A tyrosine set among the glutamates of a helix marks the binding site on this target, a bacterial SiaC family regulatory phosphoprotein domain-containing protein. The structures and outcomes that follow are all computational predictions, and none has been tested by experiment.

Target sequence: MNLFLIESSETTPQIRFDEEAHYLEIIGESYPENTAKFYNPLFDRITQYLATPGGKKLAVDLLLAYFNSSSLKVFMNLFDLLNEAAKKGAAIEVNWYFEAGNDLSQEYGLEFKEDLDALRFSVLQKEG

Starting minibinder, 82 residues: DDDDDDDDDDDADLTPEERARKMEKVRRQAYNRLEAMAEAISKGGTPQDRRVLRIQSRAFARALKTANLKLAREILRQLRRQ

Predicted structure:
């Protein structure tokens, strides 16, 4: 079972990447002290996954209550990576969830969606 | 005095004039930071740094266009915590 799991902390989200299930989940708040140190292991794992035959399919769910500008850059890089894979035929779906009243998260989800031309990207209000 | 000690308090009770005044203060502060970011990026930024600036600028402009003071303040806080 290829499971990549990081538990949430006060400043970093929970990350669950289940390669066997073709599923990535990022939930919580993101303002890590060292953004690259926190996220680089995930990017390494995703890059390796996308290069395998099984990496032609991925569902991604994000629910971020807050994130700083360095995390915003990470999400843009992630979505660019997935968008390029989608251009090459990978079946990738990204669901950006926001809680009711979280205008910041909703607004950035819409901004990410606007810049993507191949990736299936949905901005969805989280059901209670 | 340029400080606003009522951040996010009782926005529902603001008159239209008070809301506009608070929004103008947030606008000035956010644009000062966006301009400083643009200057820093011109001296050594990456394409992704420029894209972050573009996205934050557009999000803020939409908050102004929709008179969404809460969102404008949240974006300003984000700009301050680069």
């Amino acid at each position: 079972m290829n499971l990549f799991l990081i538990e949430s902390s006060e400043t970093t989200p929970q990350i669950r990447f289940d390669e066997e299930a073709h599923y990535l989940e990022i939930i919580g708040e993101s303002y890590p002290e060292n953004t690259a140190k926190f996220y680089n292991p995930l990017f390494d794992r995703i890059t390796q996954y996308l290069a395998t035959p099984g990496g032609k399919k991925l569902a991604v769910d994000l629910l971020l209550a807050y994130f700083n500008s360095s995390s915003l850059k990470v999400f843009m890089n992630l979505f660019d990576l997935l968008n390029e894979a989608a251009k090459k035929g990978a079946a990738i779906e990204v669901n950006w969830y926001f809680e009711a009243g979280n205008d910041l998260s909703q607004e950035y989800g819409l901004e990410f969606k606007e810049d993507l031309d191949a990736l299936r990207f949905s901005v969805l209000q989280k059901e209670g | 005095d340029d400080d606003d000690d009522d951040d996010d308090d009782d926005d529902a009770d603001l008159t239209p004039e008070e809301r506009a005044r608070k929004m103008e203060k947030v606008r000035r502060q956010a644009y000062n930071r966006l301009e400083a970011m643009a200057e820093a990026i011109s001296k050594g930024g990456t394409p992704q740094d420029r894209r972050v600036l573009r996205i934050q600028s557009r999000a803020f402009a939409r908050a102004l266009k929709t008179a969404n003071l809460k969102l404008a303040r949240e974006i300003l806080r984000q700009l301050r915590r680069q």

The binder lays its third and fourth helices against a largely helical surface, where the target's Leu72, Met76, Leu104 and Tyr108 are bordered by charged residues. Each step makes one replacement in the binder and is compared with the incumbent, the best design so far.

## Step 1: p.Gln48Asp

Binder Gln48, in helix 3, rests against target Lys73 and Asn77 and hydrogen-bonds to Asn77 and Asp80. The modeled complex suggests that p.Gln48Asp leaves binding essentially unchanged, and the starting design stays. Aspartate loses the bond to Asp80 but still reaches Lys73 and bonds to Asn77, which apparently suffices.

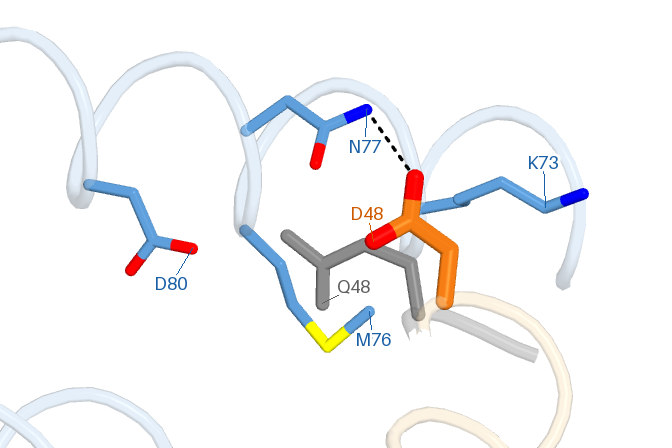
The p.Gln48Asp replacement near target Lys73, Asn77 and Asp80, with the old side chain gray, the new one orange and target residues blue. Throughout, dashed lines are the polar contacts of just the one model drawn; the discussion ignores those that don't recur across predictions.

## Step 2: p.Arg62Phe

Further along helix 3, Arg62 lies against target Glu107 and forms salt bridges with it and Glu111. The p.Arg62Phe variant is predicted to bind less tightly than the incumbent and is dropped. The ring still touches Glu107, but a nonpolar group is probably a poor neighbor for these carboxylates.

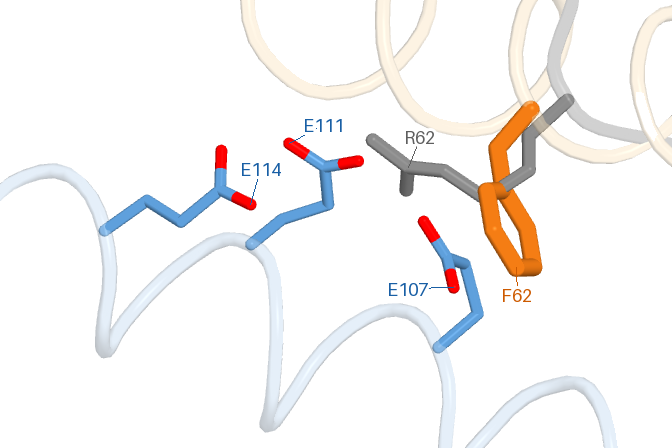
The p.Arg62Phe replacement beside target Glu107, Glu111 and Glu114.

## Step 3: p.Arg58Ile

One turn earlier, binder Arg58 leans on target Glu111 and pairs with the charges of Glu111 and Asp115. By prediction, p.Arg58Ile renders the binder less potent, so it is set aside. Isoleucine keeps the packing against Glu111 but offers it no polar partner, the likely cost.

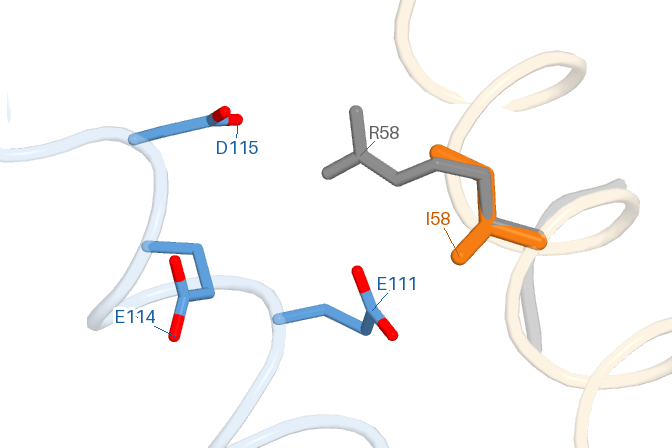
The p.Arg58Ile replacement with target Glu111, Glu114 and Asp115.

## Step 4: p.Gln56Trp

Gln56, in helix 3, hydrogen-bonds to target Ser69 and contacts Leu72 and Tyr108. With p.Gln56Trp, computed binding moves upward, and the variant becomes the incumbent. Tryptophan rests on Ser69 and hydrogen-bonds to Tyr108. Its broad ring may cover this partly nonpolar patch better, even though binder Gln48 loses its bond to Asp80 and binder Ala59 its contact with Tyr108.

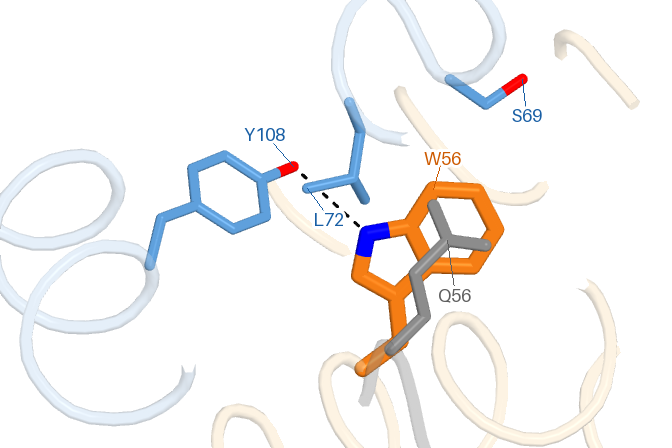
The p.Gln56Trp replacement among target Ser69, Leu72 and Tyr108.

## Step 5: p.Val52Tyr

Val52, also in helix 3, nestles against target Leu72, Lys73 and Met76. The model suggests that p.Val52Tyr loosens binding greatly, and valine is retained. The variant cannot be placed on the target with confidence, so its contacts are unknown. A tyrosine ring may simply be too large for the space.

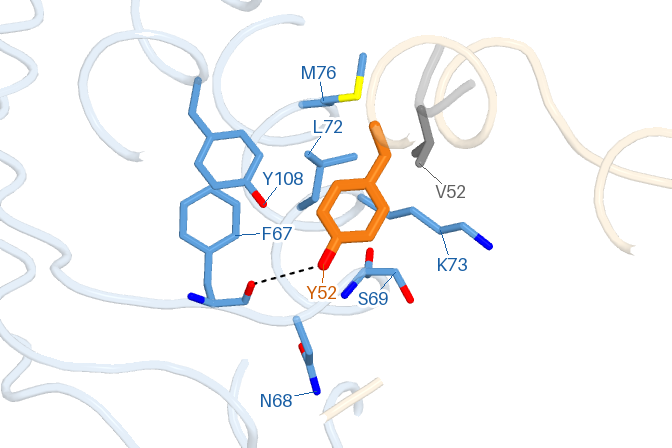
The p.Val52Tyr replacement with target residues including Leu72, Lys73 and Met76.

## Step 6: p.Trp56Tyr

Binder Trp56 lies on target Ser69 and bonds to Tyr108. The p.Trp56Tyr variant is expected to bind about as tightly as the incumbent, which keeps its place. The new tyrosine packs against Tyr108 without a hydrogen bond, implying that an aromatic ring matters more here than that particular bond.

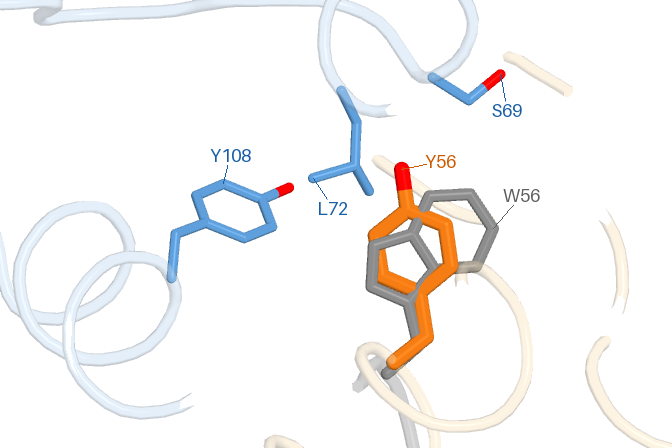
The p.Trp56Tyr replacement near target Ser69, Leu72 and Tyr108.

## Step 7: p.Gln78Glu

In helix 4, Gln78 hydrogen-bonds to the backbone of target Phe67 and touches Leu104. The p.Gln78Glu replacement is predicted to make the binder more potent and is carried forward. Glutamate instead lies against Tyr66, in a target loop, and hydrogen-bonds to it. A carboxylate is a good acceptor for a tyrosine hydroxyl, which may explain the gain.

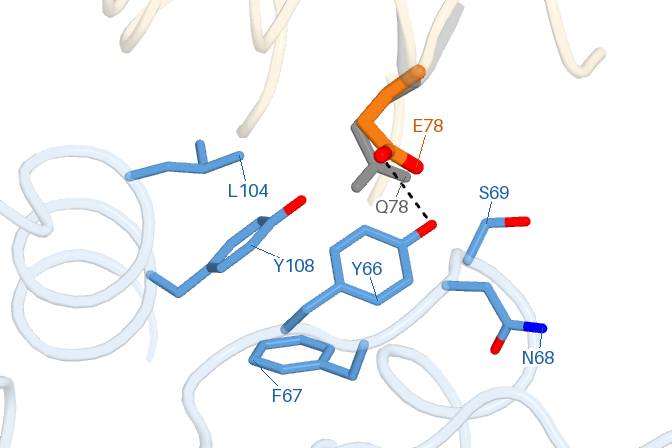
The p.Gln78Glu replacement with target Tyr66, Phe67 and Leu104.

## Step 8: p.Arg62Ser

In the incumbent, Arg62 packs against target Glu107 and forms a salt bridge with it. Predicted binding falls steeply with p.Arg62Ser, which is discarded. Serine hydrogen-bonds to Glu107 but lacks arginine's length and charge. Binder Glu78 also loses its hold on target Tyr66, so the damage may extend beyond the replaced residue, despite new contacts elsewhere on helix 3.

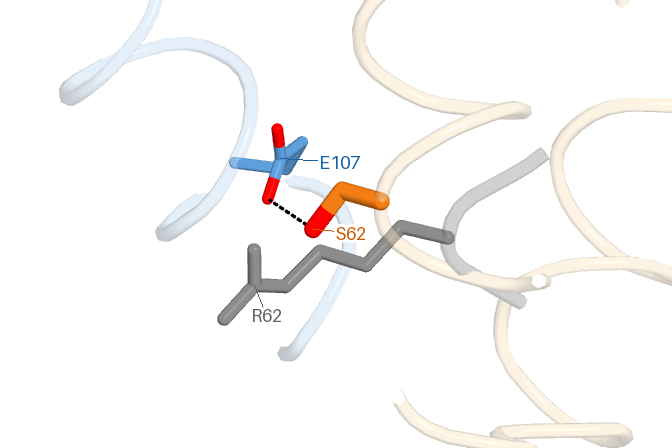
The p.Arg62Ser replacement opposite target Glu107.

## Step 9: p.Leu71Ala

Leu71, in helix 4, sits against target Asp103 and Leu104. In the modeled complex, p.Leu71Ala weakens binding sharply, and the incumbent stands. Alanine makes no lasting contact with the target, and binder Lys70 loses its bond to the backbone of target Gly101. Leucine's reach probably helps to seat this end of the helix.

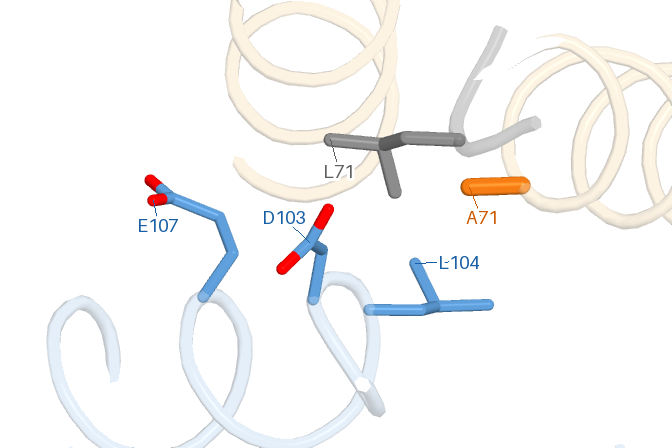
The p.Leu71Ala replacement facing target Asp103, Leu104 and Glu107.

## Step 10: p.Ile55Phe

Ile55, in helix 3, contacts target Tyr108 and Glu111. The p.Ile55Phe variant is predicted to bind far less tightly and is not kept. Phenylalanine actually touches more of the target, adding Leu72, Met76 and Phe112, but binder Trp56 loses both Ser69 and Tyr108. The bulkier ring seems to gain its contacts by displacing its neighbor.

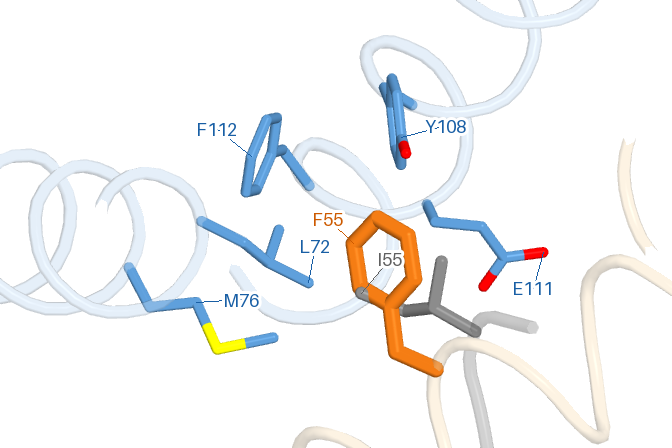
The p.Ile55Phe replacement among target Leu72, Met76, Tyr108, Glu111 and Phe112.

## Step 11: p.Glu78Tyr

Binder Glu78 both touches and hydrogen-bonds to target Tyr66. According to the prediction, p.Glu78Tyr renders the binder much less potent, so glutamate remains. The ring packs on Tyr66 without the hydrogen bond, and binder Trp56 slips off target Ser69. Since glutamine also ranks below glutamate, a slender, charged acceptor appears to suit this position.

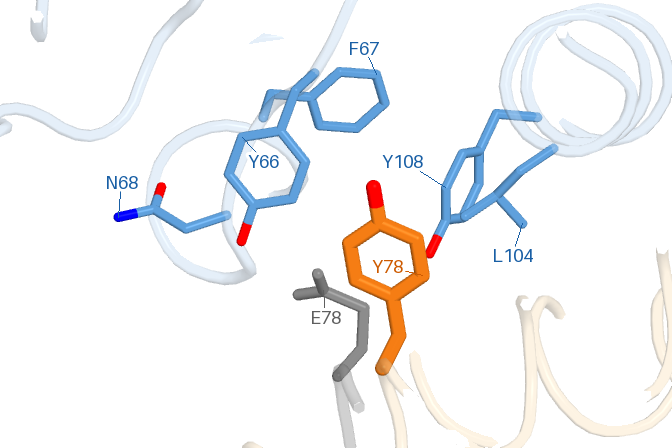
The p.Glu78Tyr replacement beside target Tyr66, Phe67 and Asn68.

## Step 12: p.Gln48Leu

Binder Gln48 now rests on target Lys73 and Met76 and bonds to Asn77. For p.Gln48Leu the computed direction of binding is downward, and the incumbent is unchanged. The binder shifts, leaving leucine only grazing target Ser69 and separating binder Val52 from Lys73. The bond to Asn77, which aspartate preserves and leucine cannot make, may help to hold the binder in position.

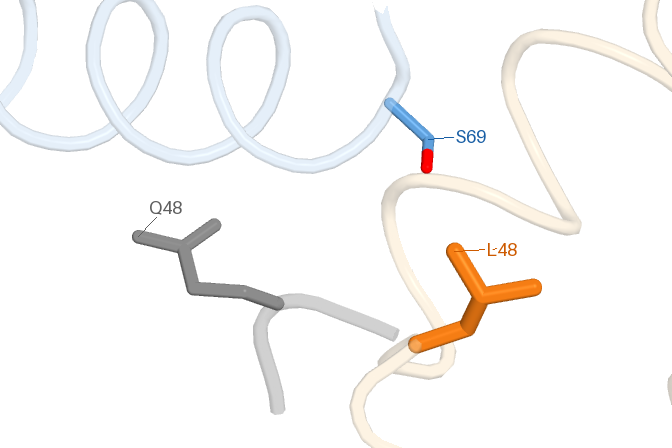
The p.Gln48Leu replacement and target Ser69, with the old binder superimposed on the new pose.

## Step 13: p.Ala59Ile

Ala59, in helix 3, touches only target Glu107. The modeled complex suggests that p.Ala59Ile tightens binding, and this variant becomes the incumbent. Isoleucine reaches Leu104, Glu107, Tyr108 and Glu111, while binder Glu74 gains contact with Leu104. The branched hydrocarbon probably fills space that alanine leaves empty.

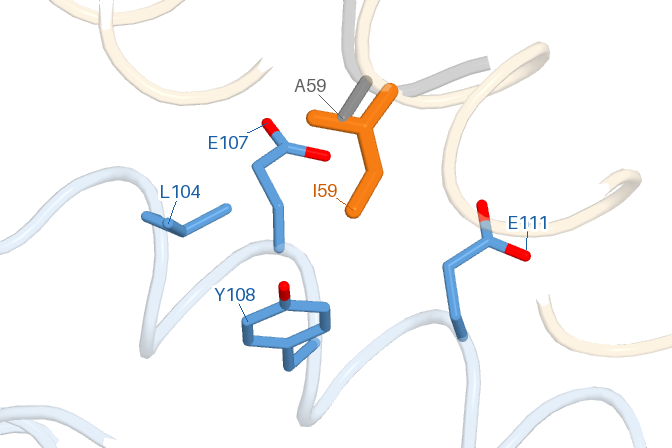
The p.Ala59Ile replacement among target Leu104, Glu107, Tyr108 and Glu111.

## Step 14: p.Arg62Glu

Binder Arg62 at this stage forms salt bridges with target Glu107 and Glu111. The p.Arg62Glu variant is predicted to bind about as tightly as the incumbent and is not adopted. Glutamate loses the bridges and brings a like charge close to Glu107, so the contacts do not explain the tolerance. Positive charge appears dispensable here, at least with Ile59 present, a background in which phenylalanine and serine are untested.

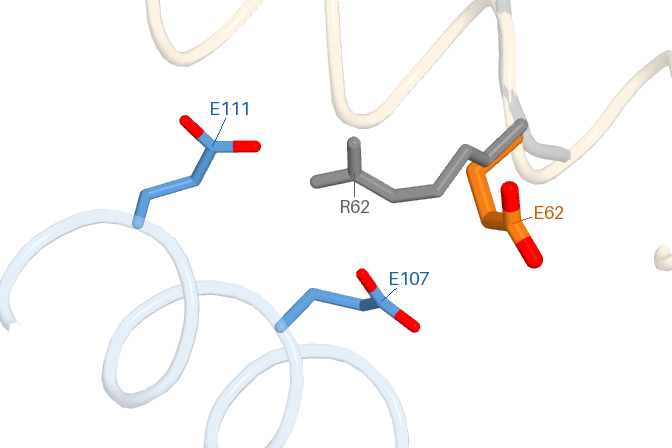
The p.Arg62Glu replacement opposite target Glu107 and Glu111.

## Step 15: p.Leu71Phe

Binder Leu71 now contacts target Asp103, Leu104 and Glu107. The p.Leu71Phe replacement is expected to leave the binder far less potent and is rejected. The ring touches the same residues, but binder Asn68 loses its bond to Asp103 and binder Glu74 parts from Leu104. With alanine also faring badly, the position seems to require leucine's intermediate size.

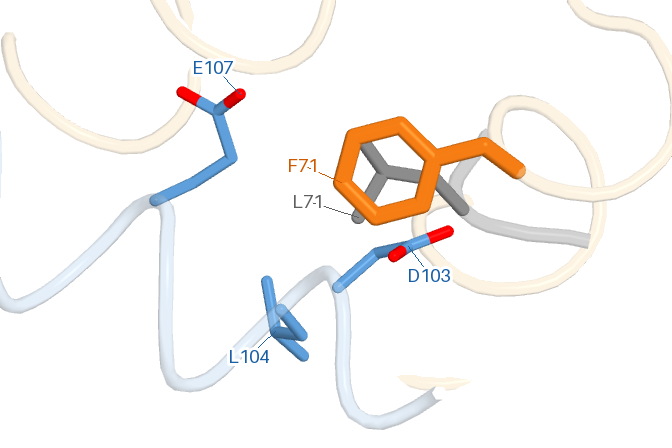
The p.Leu71Phe replacement against target Asp103, Leu104 and Glu107.

## Step 16: p.Gln48Arg

Binder Gln48 still lies on target Lys73 and Met76, bonded to Asn77. Computed binding holds roughly level with p.Gln48Arg, so glutamine stays. Arginine preserves these contacts and adds a salt bridge to Asp80, while binder Glu78 loses its packing on target Tyr66. Every tolerated residue at position 48 bonds to Asn77, which suggests that this bond outweighs charge.

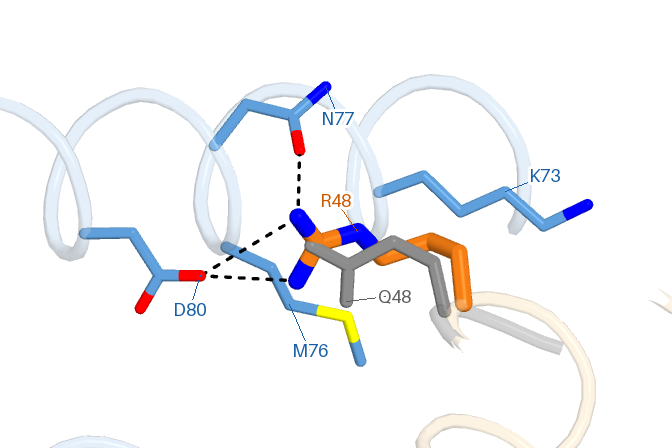
The p.Gln48Arg replacement with target Lys73, Met76, Asn77 and Asp80.

## Step 17: p.Arg58His

Binder Arg58 packs against target Glu111 and now forms salt bridges with Glu111 and Glu114. The model indicates that p.Arg58His makes little difference to binding, and the incumbent is retained. Histidine lies on Glu111 and hydrogen-bonds to it. Set beside the isoleucine result, this suggests that a polar partner for Glu111 is enough, even without a salt bridge.

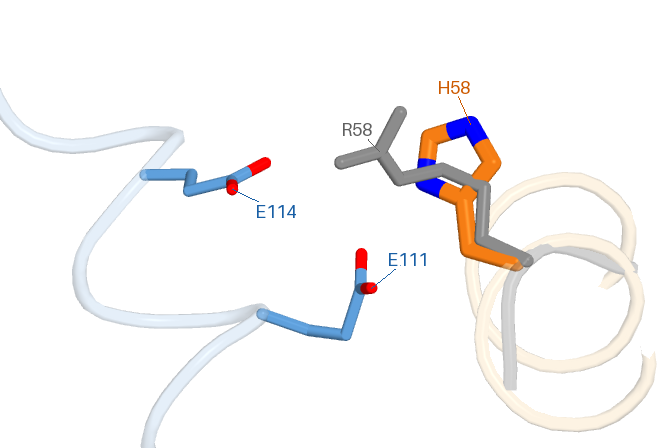
The p.Arg58His replacement near target Glu111 and Glu114.

## Step 18: p.Arg54Lys

Arg54, in helix 3, forms a salt bridge with target Asp115. The p.Arg54Lys variant is predicted to bind about as tightly as the incumbent, which stays. Lysine makes the same bridge, so either cation seems to serve.

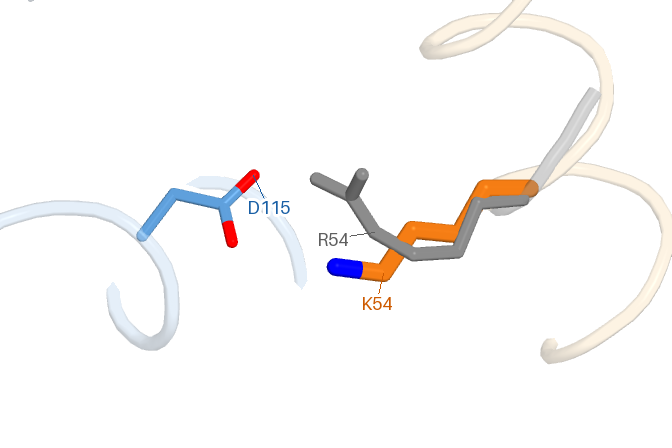
The p.Arg54Lys replacement opposite target Asp115.

## Step 19: p.Arg62Lys

Binder Arg62 pairs with target Glu107 and Glu111. By prediction, p.Arg62Lys leaves the binder about equally potent, and it is not carried forward. Lysine lies along Glu107 and keeps only the bridge to that residue. The side chains tolerated here are all fairly long and charged, so length and polarity may count for more than the sign of the charge.

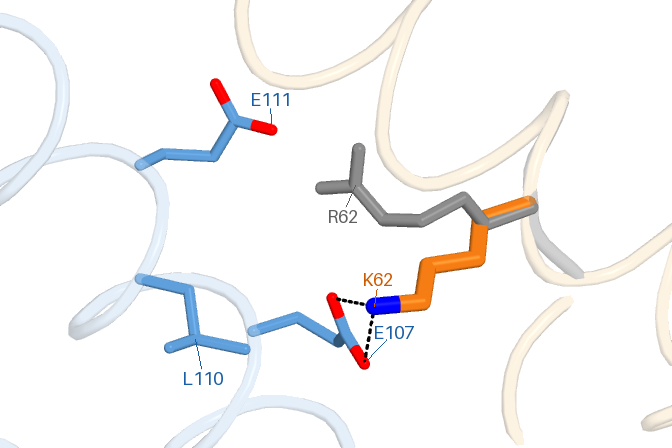
The p.Arg62Lys replacement with target Glu107, Leu110 and Glu111.

## The resulting design

The best design overall is the incumbent from step 13, p.Gln56Trp/p.Ala59Ile/p.Gln78Glu. It is predicted to bind far better than the starting design, and its interface is modeled with confidence.

Final sequence: DDDDDDDDDDDADLTPEERARKMEKVRRQAYNRLEAMAEAISKGGTPQDRRVLRIWSRIFARALKTANLKLAREILRELRRQ

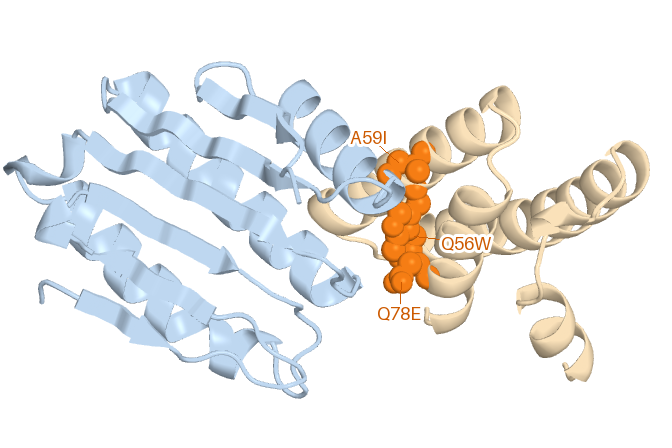
The whole final complex, with the target pale blue, the binder pale orange and the side chains that differ from the start shown as orange spheres.

## What the target wants

The predictions favor a closely fitted nonpolar core, with binder Val52 against target Leu72 and Lys73, Ile55 and Ile59 against Tyr108 and its neighbors, and Leu71 against Leu104. Position 59 gains from isoleucine in place of alanine, and position 56 prefers an aromatic ring, tryptophan or tyrosine, to glutamine.

Around that core, they favor glutamate at binder position 78 for target Tyr66, a hydrogen-bonding residue at 48 for Asn77, and arginine or histidine at 58 for Glu111. Arginine and lysine serve equally at 54, and a long, charged side chain suits 62.

The replacements to avoid, on these predictions, are aromatic rings at 52, 55, 71 and 78, short side chains at 62 and 71, and nonpolar residues at 48, 58 and 62. Added bulk appears to help where there is room for it, and to hurt where it disturbs neighboring contacts.